The target was the Gag-pol polyprotein of Dreissena polymorpha, possibly a single domain of it.

Target sequence: MIREVTTNDQIKLSTRIPTLPSFDGKNFEEWKLEAVCMMRTGLYSDYAVSQAIRNSLKGDTRRILLTIKPSESAEEFIAKMTEKFGEMKSGERIV

Starting antibody Fv, with heavy (HC) and light (LC) chains each numbered sequentially: VH: QVQLVQSGAEVKKPGSSVKVSCKASGYTFRLSNINWVRQAPGQGLEWIGQIHPGIGLINYNAKFQGRVTITVDKSTTTAYMELSSLRSEDTAVYFCAGGKGGRSSFYMAYWGQGTTVTVSS VL: DIQMTQSPSSLSASVGDRVTITCKASQDIGYVLAWYQQKPGKAPKFLIYYATNLQWGVPDRFSGSGSGTDFTLTISSLQPEDFATYFCQQRFSDPWTFGQGTKLEIK

Folding the sequences together gives this model.
Amino acid sequence: MIREVTTNDQIKLSTRIPTLPSFDGKNFEEWKLEAVCMMRTGLYSDYAVSQAIRNSLKGDTRRILLTIKPSESAEEFIAKMTEKFGEMKSGERIV
Amino acid sequence: QVQLVQSGAEVKKPGSSVKVSCKASGYTFRLSNINWVRQAPGQGLEWIGQIHPGIGLINYNAKFQGRVTITVDKSTTTAYMELSSLRSEDTAVYFCAGGKGGRSSFYMAYWGQGTTVTVSS
Amino acid sequence: DIQMTQSPSSLSASVGDRVTITCKASQDIGYVLAWYQQKPGKAPKFLIYYATNLQWGVPDRFSGSGSGTDFTLTISSLQPEDFATYFCQQRFSDPWTFGQGTKLEIK
Repeated sequence: MIREVTTNDQIKLSTRIPTLPSFDGKNFEEWKLEAVCMMRTGLYSDYAVSQAIRNSLKGDTRRILLTIKPSESAEEFIAKMTEKFGEMKSGERIV
Repeated sequence: QVQLVQSGAEVKKPGSSVKVSCKASGYTFRLSNINWVRQAPGQGLEWIGQIHPGIGLINYNAKFQGRVTITVDKSTTTAYMELSSLRSEDTAVYFCAGGKGGRSSFYMAYWGQGTTVTVSS
Repeated sequence: DIQMTQSPSSLSASVGDRVTITCKASQDIGYVLAWYQQKPGKAPKFLIYYATNLQWGVPDRFSGSGSGTDFTLTISSLQPEDFATYFCQQRFSDPWTFGQGTKLEIK
């Protein structure tokens, strides 16, 4: 039986696109905290999180959409945003 | 197929530190979330913390804050958990566990084989 | 911290029996509950996520139900390989916590 996104819980989740604060290139860490929290709960579909991220981007930040493939998950999306806008961790930079 | 392979058993003295490794394979490590969980003999499971290198997430259970450090080495796709100031009650099997990105990223769907840490004088 | 309380702590049953294990959360966790099976000397095996969804490869004799604070794992016809300890886990709030376990033994 194929019901991946049609369970009552998944139907409820898939019909709601959650809202993230607008991201205009400032306060990336605050924005990421909200996006990661949303994703970490697992209460929203991958599509819903990806749409919330896309809808939150303002101005020149929308250029990142040129680097996002349609098949990429919300997690990949957030990882690419972290790479472009985030502070790099010291351990990761050293290695 | 996702595999998590952990370092071997350790015998430690009280007051020392232990560093357990968890080598991940079979998926994109940058998009993995690795949890650490321990199980004392005859007891239940206790979540220690997590790391997700791709999104820059590190969380610790407050019980272990100040004694635990979770790190990754991306070049070897290996996560590490170091626990300091060891006590006899830290004797346990330590597991790494996680998911392979996307929908399953934060679930503990895949588990390492466990690393026995014995703290005795 | 959210406490997860399982009942019973241990249970004896025969092959073919229907078995029910319960898990109660100290506060509402919605559906953010997982079930694991663990055999002696082995790592836990992931069974169920979001309270009701079977992980790939888990036999359909396993089922989960419940929401909010009360959750149930059911094995409809017990098999020899099902004798193990079962744990529930919440991921609603940090720290993520497990129930104390239910040991299922052969009678």

All structures and binding effects were computational predictions, and none was measured experimentally.

## Mutant 1

LC Tyr31Glu/Phe92Leu replaced a CDR-L1 tyrosine that lay against target Asp9 and a CDR-L3 phenylalanine with no consistent target contact. Predicted binding was stronger, and this mutant became the baseline. In a shifted pose, LC Glu31 grazed target Lys12 and LC Leu92 grazed target Thr41. An acid near a lysine may have helped, but such light contacts explained little, and neither swap was tested alone.

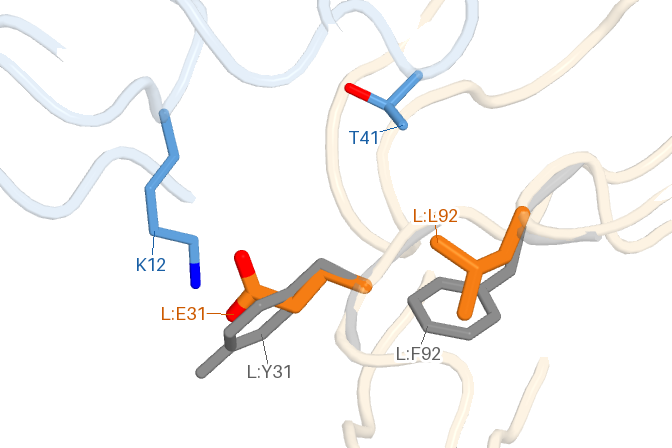
LC Tyr31Glu/Phe92Leu near target Lys12 and Thr41, with the old binder laid onto the new pose, old side chains gray, new ones orange and target residues blue. These views use one predicted model apiece and draw its polar contacts as dashes; the discussion ignores those that don't recur across predictions.

## Mutant 2

HC Ile55Phe was paired with LC Glu31Ile. HC Ile55, in CDR-H2, had made a backbone hydrogen bond to target Lys32 and nestled against Val36, Ile78 and Ala79, while LC Glu31 had brushed target Lys12. The pair was predicted to diminish binding sharply. No reliable complex emerged, so the effects of a bulkier ring and a lost charge could not be separated.

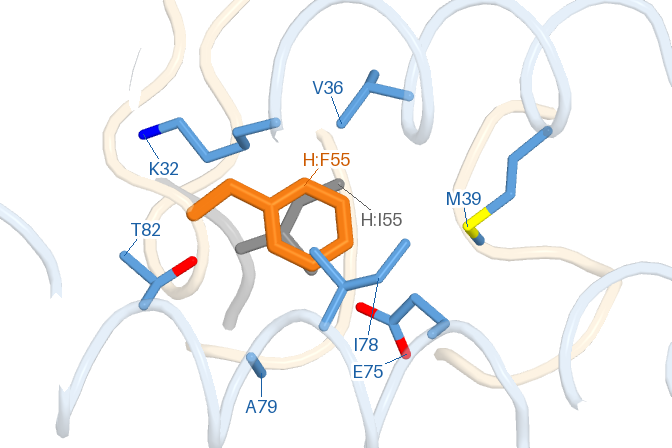
HC Ile55Phe with target Lys32, Val36, Ile78 and Ala79.

## Mutant 3

HC Arg30Lys/LC Tyr49Met altered a CDR-H1 arginine salt-bridged to target Glu76 and a framework tyrosine without lasting target contact. Predicted binding was weaker, and the pose was uncertain. Lysine kept the charge but has less reach and fewer hydrogen-bond donors than arginine; the framework swap could also have disturbed the neighboring loop.

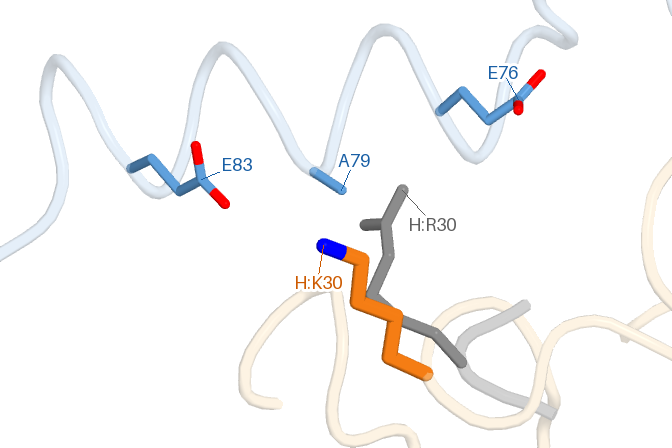
HC Arg30Lys with target Glu76, Ala79 and Glu83.

## Mutant 4

HC Ser105Ile/LC Tyr49Arg changed the same framework tyrosine and a CDR-H3 serine hydrogen-bonded to target Glu75. Predicted binding was much weaker, with no dependable placement on the target. Isoleucine has no hydroxyl to offer a carboxylate, a plausible cost, although the added framework charge may have contributed.

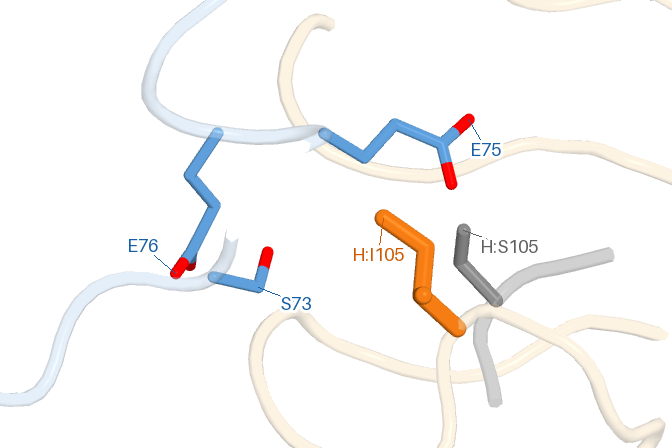
HC Ser105Ile with target Ser73, Glu75 and Glu76.

## Mutant 5

In HC Gly102Tyr/LC Tyr50Phe, the CDR-H3 glycine had formed a backbone hydrogen bond to target Glu75, and the CDR-L2 tyrosine had rested against target Leu13, Gly42 and Leu43. These swaps were predicted to diminish binding greatly and left the pose unresolved. A large ring in place of glycine may have distorted CDR-H3, or the missing LC hydroxyl may have mattered.

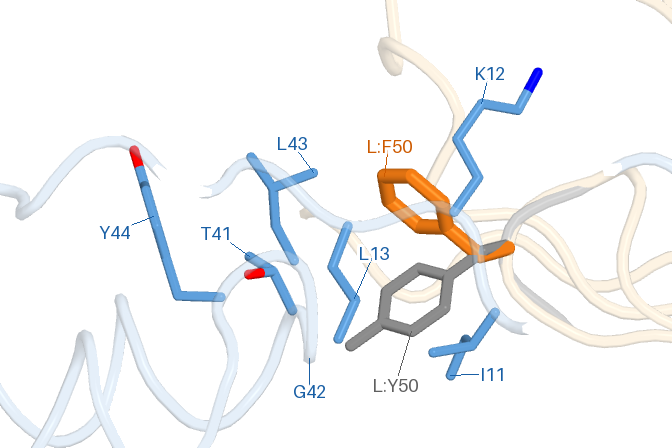
LC Tyr50Phe laid onto the earlier pose, with target Leu13, Thr41, Gly42 and Leu43.

## Mutant 6

HC Ile55Ser/LC Tyr50His exchanged the isoleucine lying against target Val36, Ile78 and Ala79 and the tyrosine beside target Leu13, Gly42 and Leu43. Predicted binding was far weaker, and the antibody could not be placed with confidence. Both replacements were smaller and more polar, which probably cost nonpolar contact at one or both sites.

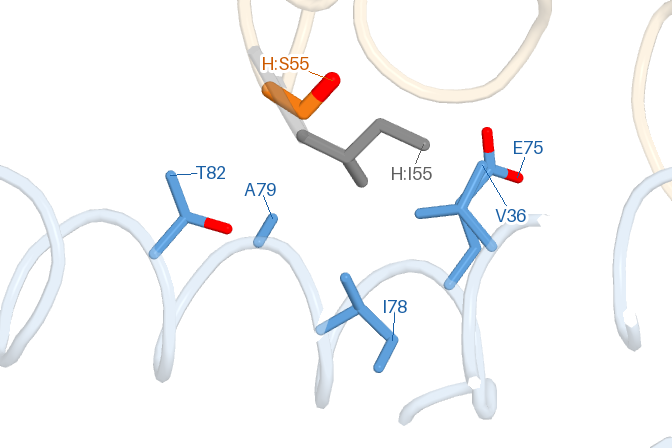
HC Ile55Ser laid onto the earlier pose, with target Val36, Ile78 and Ala79.

## Mutant 7

HC Ile55Phe/Ser105Leu was combined with LC Thr52Ser. HC Ile55 had bound the target patch around Lys32 and Ile78, HC Ser105 had hydrogen-bonded to target Glu75, and LC Thr52, in CDR-L2, had skimmed target Lys12. The combination was predicted to diminish binding severely and gave no trustworthy pose. As in mutant 4, a hydrocarbon had displaced the serine hydroxyl, though the repeated HC Ile55Phe was also a possible cause.

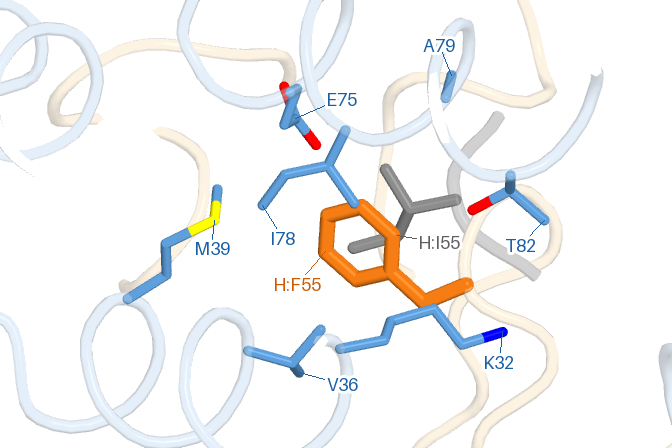
HC Ile55Phe with target Val36, Met39, Ile78 and Ala79.

## Mutant 8

LC Gly30Leu/Arg91Ala replaced a CDR-L1 glycine with no regular target contact and a CDR-L3 arginine hydrogen-bonded to the backbone of target Arg40 and Thr41. The swaps were predicted to boost binding and were carried into a new baseline.

The pose moved, bringing LC Leu30 and Leu92 against target Thr41, while LC Ala91 only grazed target Arg40. LC Tyr50 left target Leu43 and gained hydrogen bonds to the backbone of target Met39 and Arg40. Removing a bulky cation near target Arg40 may have allowed this rearrangement, but the added leucine could equally have driven the gain.

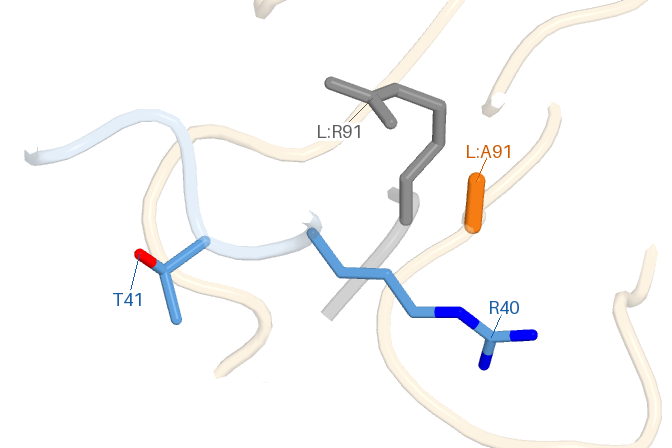
LC Arg91Ala with target Arg40 and Thr41.

## Mutant 9

HC Leu31Ser/Leu57Phe changed a CDR-H1 leucine in contact with target Glu76 and a CDR-H2 leucine lightly touching target Leu33, Val36 and Arg40. Predicted binding was much weaker, and no convincing complex formed. Serine may have given up useful surface, or the rigid ring may have fitted poorly against the target helix.

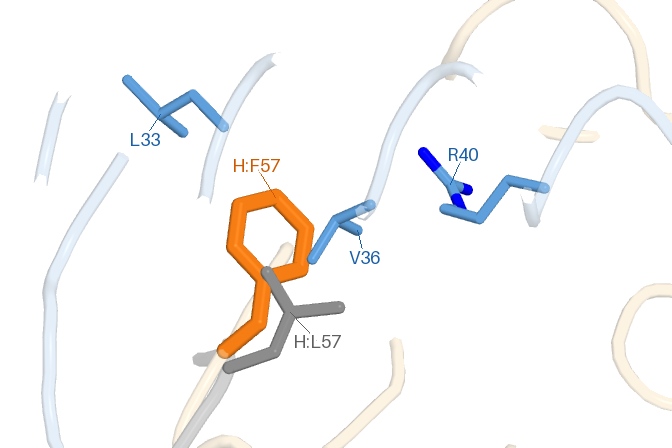
HC Leu57Phe with target Leu33, Val36 and Arg40.

## Mutant 10

HC Ile55Gln was joined with LC Tyr49Arg/Leu92Gln. HC Ile55 now lay against target Lys32 and Ile78, with backbone hydrogen bonds to Lys32 and Thr82. LC Leu92 contacted target Thr41, and LC Tyr49 had no persistent contact. The set was predicted to diminish binding markedly, leaving the pose in doubt. Polar amides at nonpolar contacts were a likely cost, although LC Tyr49Arg had also featured in the loss with mutant 4.

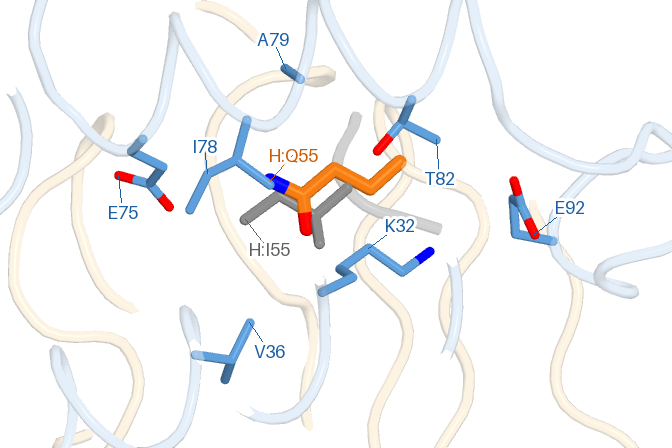
HC Ile55Gln laid onto the earlier pose, with target Lys32, Val36, Ile78 and Thr82.

## Mutant 11

LC Leu92Ile/Ser93Gly altered adjacent CDR-L3 residues, of which only the leucine consistently touched the target, at Thr41. Predicted binding was far weaker, with no settled pose. Earlier branching of the side chain or glycine's flexibility might have changed the loop that held LC Asp94, the salt-bridge partner of target Arg40 in the starting design.

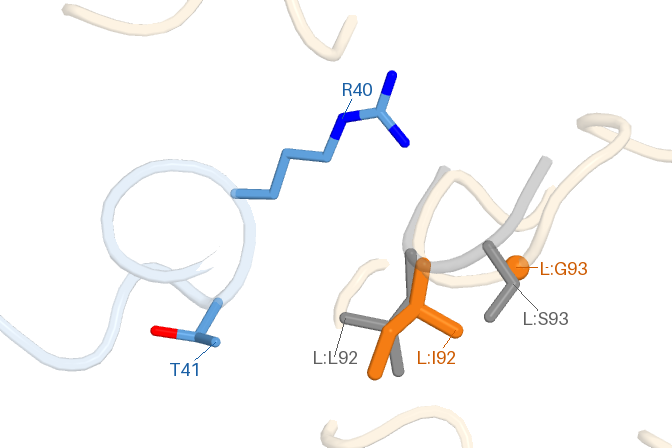
LC Leu92Ile/Ser93Gly laid onto the earlier pose, with target Arg40 and Thr41.

## Mutant 12

HC Gly56Asp/Arg103Pro was paired with LC Thr52Ser. HC Gly56, in CDR-H2, had brushed target Lys32 and Thr82, HC Arg103, in CDR-H3, had brushed target Gly42, and LC Thr52 no longer made regular contact. Together they were predicted to diminish binding greatly, and the model gave no reliable pose. Those faint contacts did not explain the loss, but proline may have constrained CDR-H3 unfavorably.

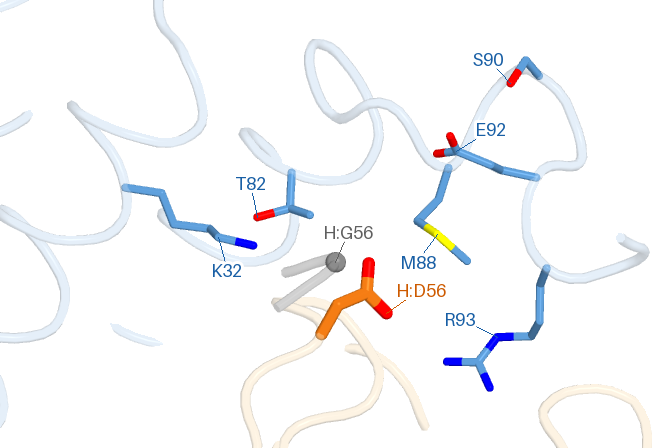
HC Gly56Asp with target Lys32, Thr82, Glu92 and Arg93.

## Mutant 13

HC Ile55Phe/Gly56Asn/Tyr107Phe changed the isoleucine beside target Lys32 and Ile78, the glycine skimming target Lys32 and Thr82, and a CDR-H3 tyrosine without steady contact. Predicted binding was stronger, and all these swaps entered the baseline.

HC Phe55 kept the backbone hydrogen bond to target Lys32 and spread over Val36, Glu75, Ile78 and Ala79. HC Asn56 settled against target Thr82, HC His52 stopped packing against target Glu75, and HC Phe107 still made no steady contact. Broader coverage by CDR-H2 was one possible reason. The losses in mutants 2 and 7 evidently depended on the accompanying swaps or the earlier baseline.

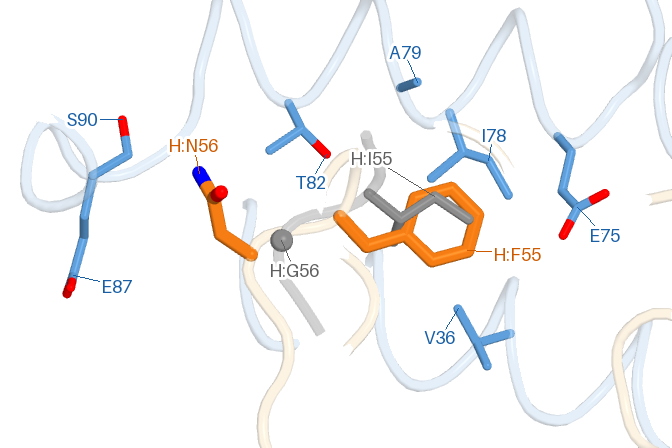
HC Ile55Phe/Gly56Asn with target Val36, Glu75, Ile78, Ala79 and Thr82.

## Mutant 14

HC Gly54Met/LC Tyr50Asn replaced a CDR-H2 glycine just reaching target Ala79 and Thr82, and the tyrosine that lay along target Arg40, Thr41 and Gly42 and hydrogen-bonded to the Arg40 backbone. Predicted binding became much weaker, and the complex was poorly defined. Asparagine probably lacked the ring's reach and surface, while methionine may have crowded the target helix.

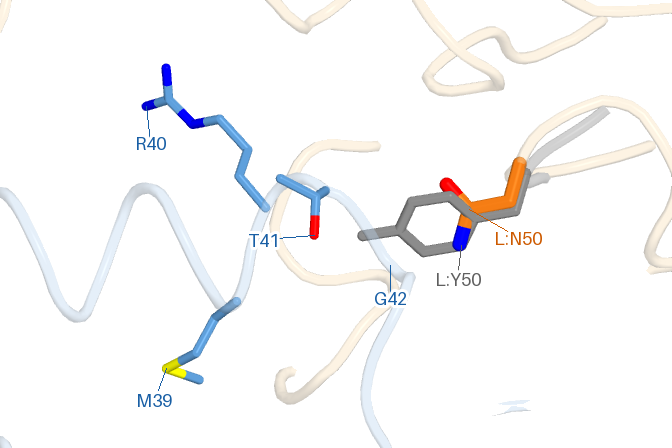
LC Tyr50Asn laid onto the earlier pose, with target Met39, Arg40, Thr41 and Gly42.

## Mutant 15

HC Phe55Ile/Asn56Gly restored the original residues where phenylalanine had covered target Val36, Glu75, Ile78 and Ala79 and asparagine had met target Thr82. Predicted binding was essentially unchanged, and the baseline was kept.

In a shifted pose, HC Ile55 and Gly56 resumed their earlier contacts. HC Leu31 and His52 gained packing against target Glu75, and HC Phe106 against target Val36. HC Leu57 lost target Leu33, and HC Gly102 lost its hydrogen bond to target Glu75. Because this mutant differed from mutant 8 only by HC Tyr107Phe, that swap may have supplied much of the gain in mutant 13, for reasons the contacts did not reveal.

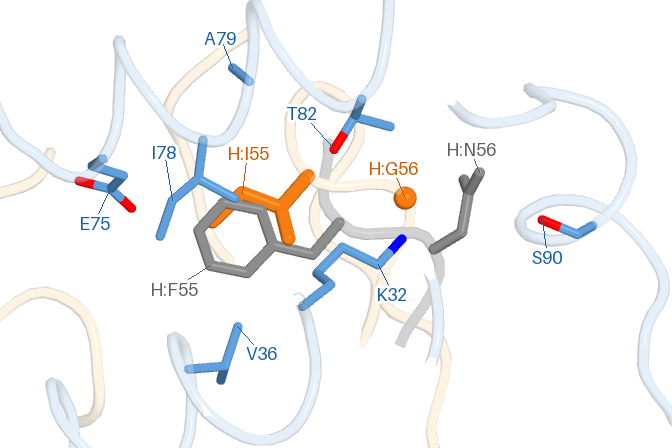
HC Phe55Ile/Asn56Gly with target Lys32, Val36, Ile78 and Thr82.

## Mutant 16

HC Leu31Val/LC Leu30Val shortened leucines that had contacted target Glu76 and Thr41, respectively. The pair was predicted to diminish binding. HC Val31 touched target Glu75 and Glu76, LC Val30 moved from target Thr41 to Leu43, and HC Phe106 reached target Val36. The added contacts did not account for the decline, which may have reflected poorer coverage of target Thr41.

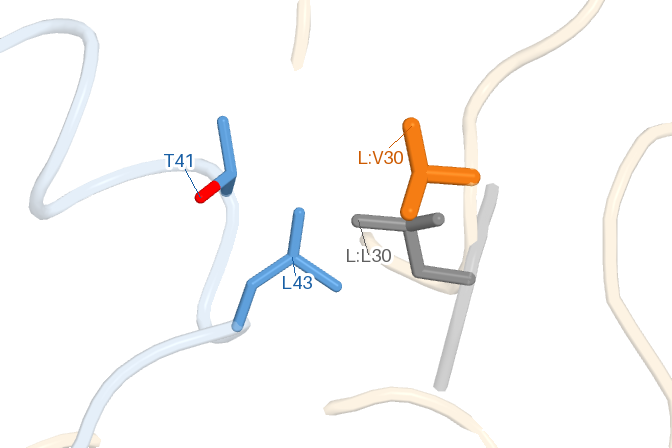
LC Leu30Val with target Thr41 and Leu43.

## Mutant 17

HC Phe55Leu/LC Glu31Ile exchanged the ring over target Val36, Glu75, Ile78 and Ala79 and a glutamate that now lay against target Ile11. These swaps were predicted to boost binding, and both were retained.

The pose shifted again. HC Leu55 preserved the backbone hydrogen bond to target Lys32 and the contacts with Ile78 and Ala79, while LC Ile31 touched both target Ile11 and Leu43. HC Phe106 gained target Val36, and HC Leu57 lost target Leu33. Isoleucine probably suited its nonpolar neighbors better than glutamate had, although it was not tested alone and had accompanied a loss on the earlier baseline in mutant 2.

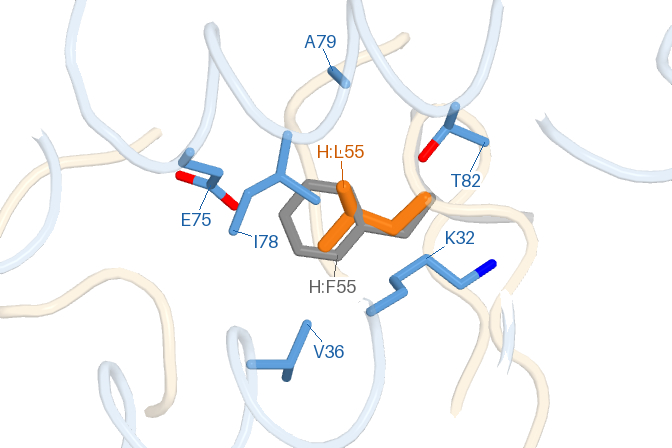
HC Phe55Leu with target Lys32, Val36, Ile78 and Ala79.

## Final design and target preferences

Mutant 17 was the best design overall, carrying HC Ile55Leu/Gly56Asn/Tyr107Phe and LC Gly30Leu/Tyr31Ile/Arg91Ala/Phe92Leu. Its predicted binding was far stronger than that of the starting antibody, with moderate confidence in the modelled interface.

Final sequence: VH: QVQLVQSGAEVKKPGSSVKVSCKASGYTFRLSNINWVRQAPGQGLEWIGQIHPGLNLINYNAKFQGRVTITVDKSTTTAYMELSSLRSEDTAVYFCAGGKGGRSSFFMAYWGQGTTVTVSS VL: DIQMTQSPSSLSASVGDRVTITCKASQDILIVLAWYQQKPGKAPKFLIYYATNLQWGVPDRFSGSGSGTDFTLTISSLQPEDFATYFCQQALSDPWTFGQGTKLEIK

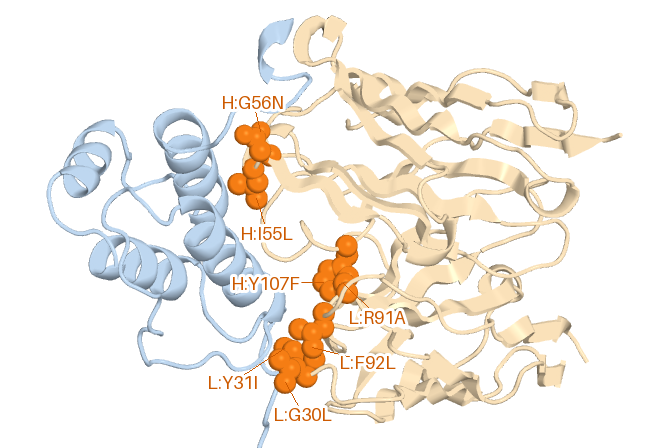
The final complex, with the target pale blue, the binder pale orange and side chains differing from the start as orange spheres.

On the target helices, the predictions favored a sizeable hydrophobic residue at HC 55, against target Ile78 and Ala79 with a backbone hydrogen bond to Lys32. Leucine, isoleucine and phenylalanine all served in suitable backgrounds. HC Leu57 covered target Lys32 and Val36, HC Phe106 covered target Val36, Met39 and Arg40, and HC Leu31 lay against target Glu76. Polar anchors completed this surface: HC His52 hydrogen-bonded to target Glu75, and salt bridges joined HC Arg30 to target Glu83 and LC Asp94 to target Arg40.

Around target Thr41 and the nearby loops, the predictions favored aliphatic residues at LC 30, 31, 32 and 92, with LC Ile31 reaching target Ile11 and Leu43, alongside a small residue at LC 91. LC Tyr50 supplied both a ring and hydrogen bonds to the backbone of target Met39 and Arg40, while HC Arg103 bonded to the backbone of target Gly42.

The predictions disfavored mutants with polar residues at HC 55, hydrocarbons at HC 105, shortened leucines at HC 31 or LC 30, bulk at HC 54 or 102, proline at HC 103, or replacements for LC Tyr49 or Tyr50. Each came with other swaps, so these cautions applied most firmly to the combinations tried.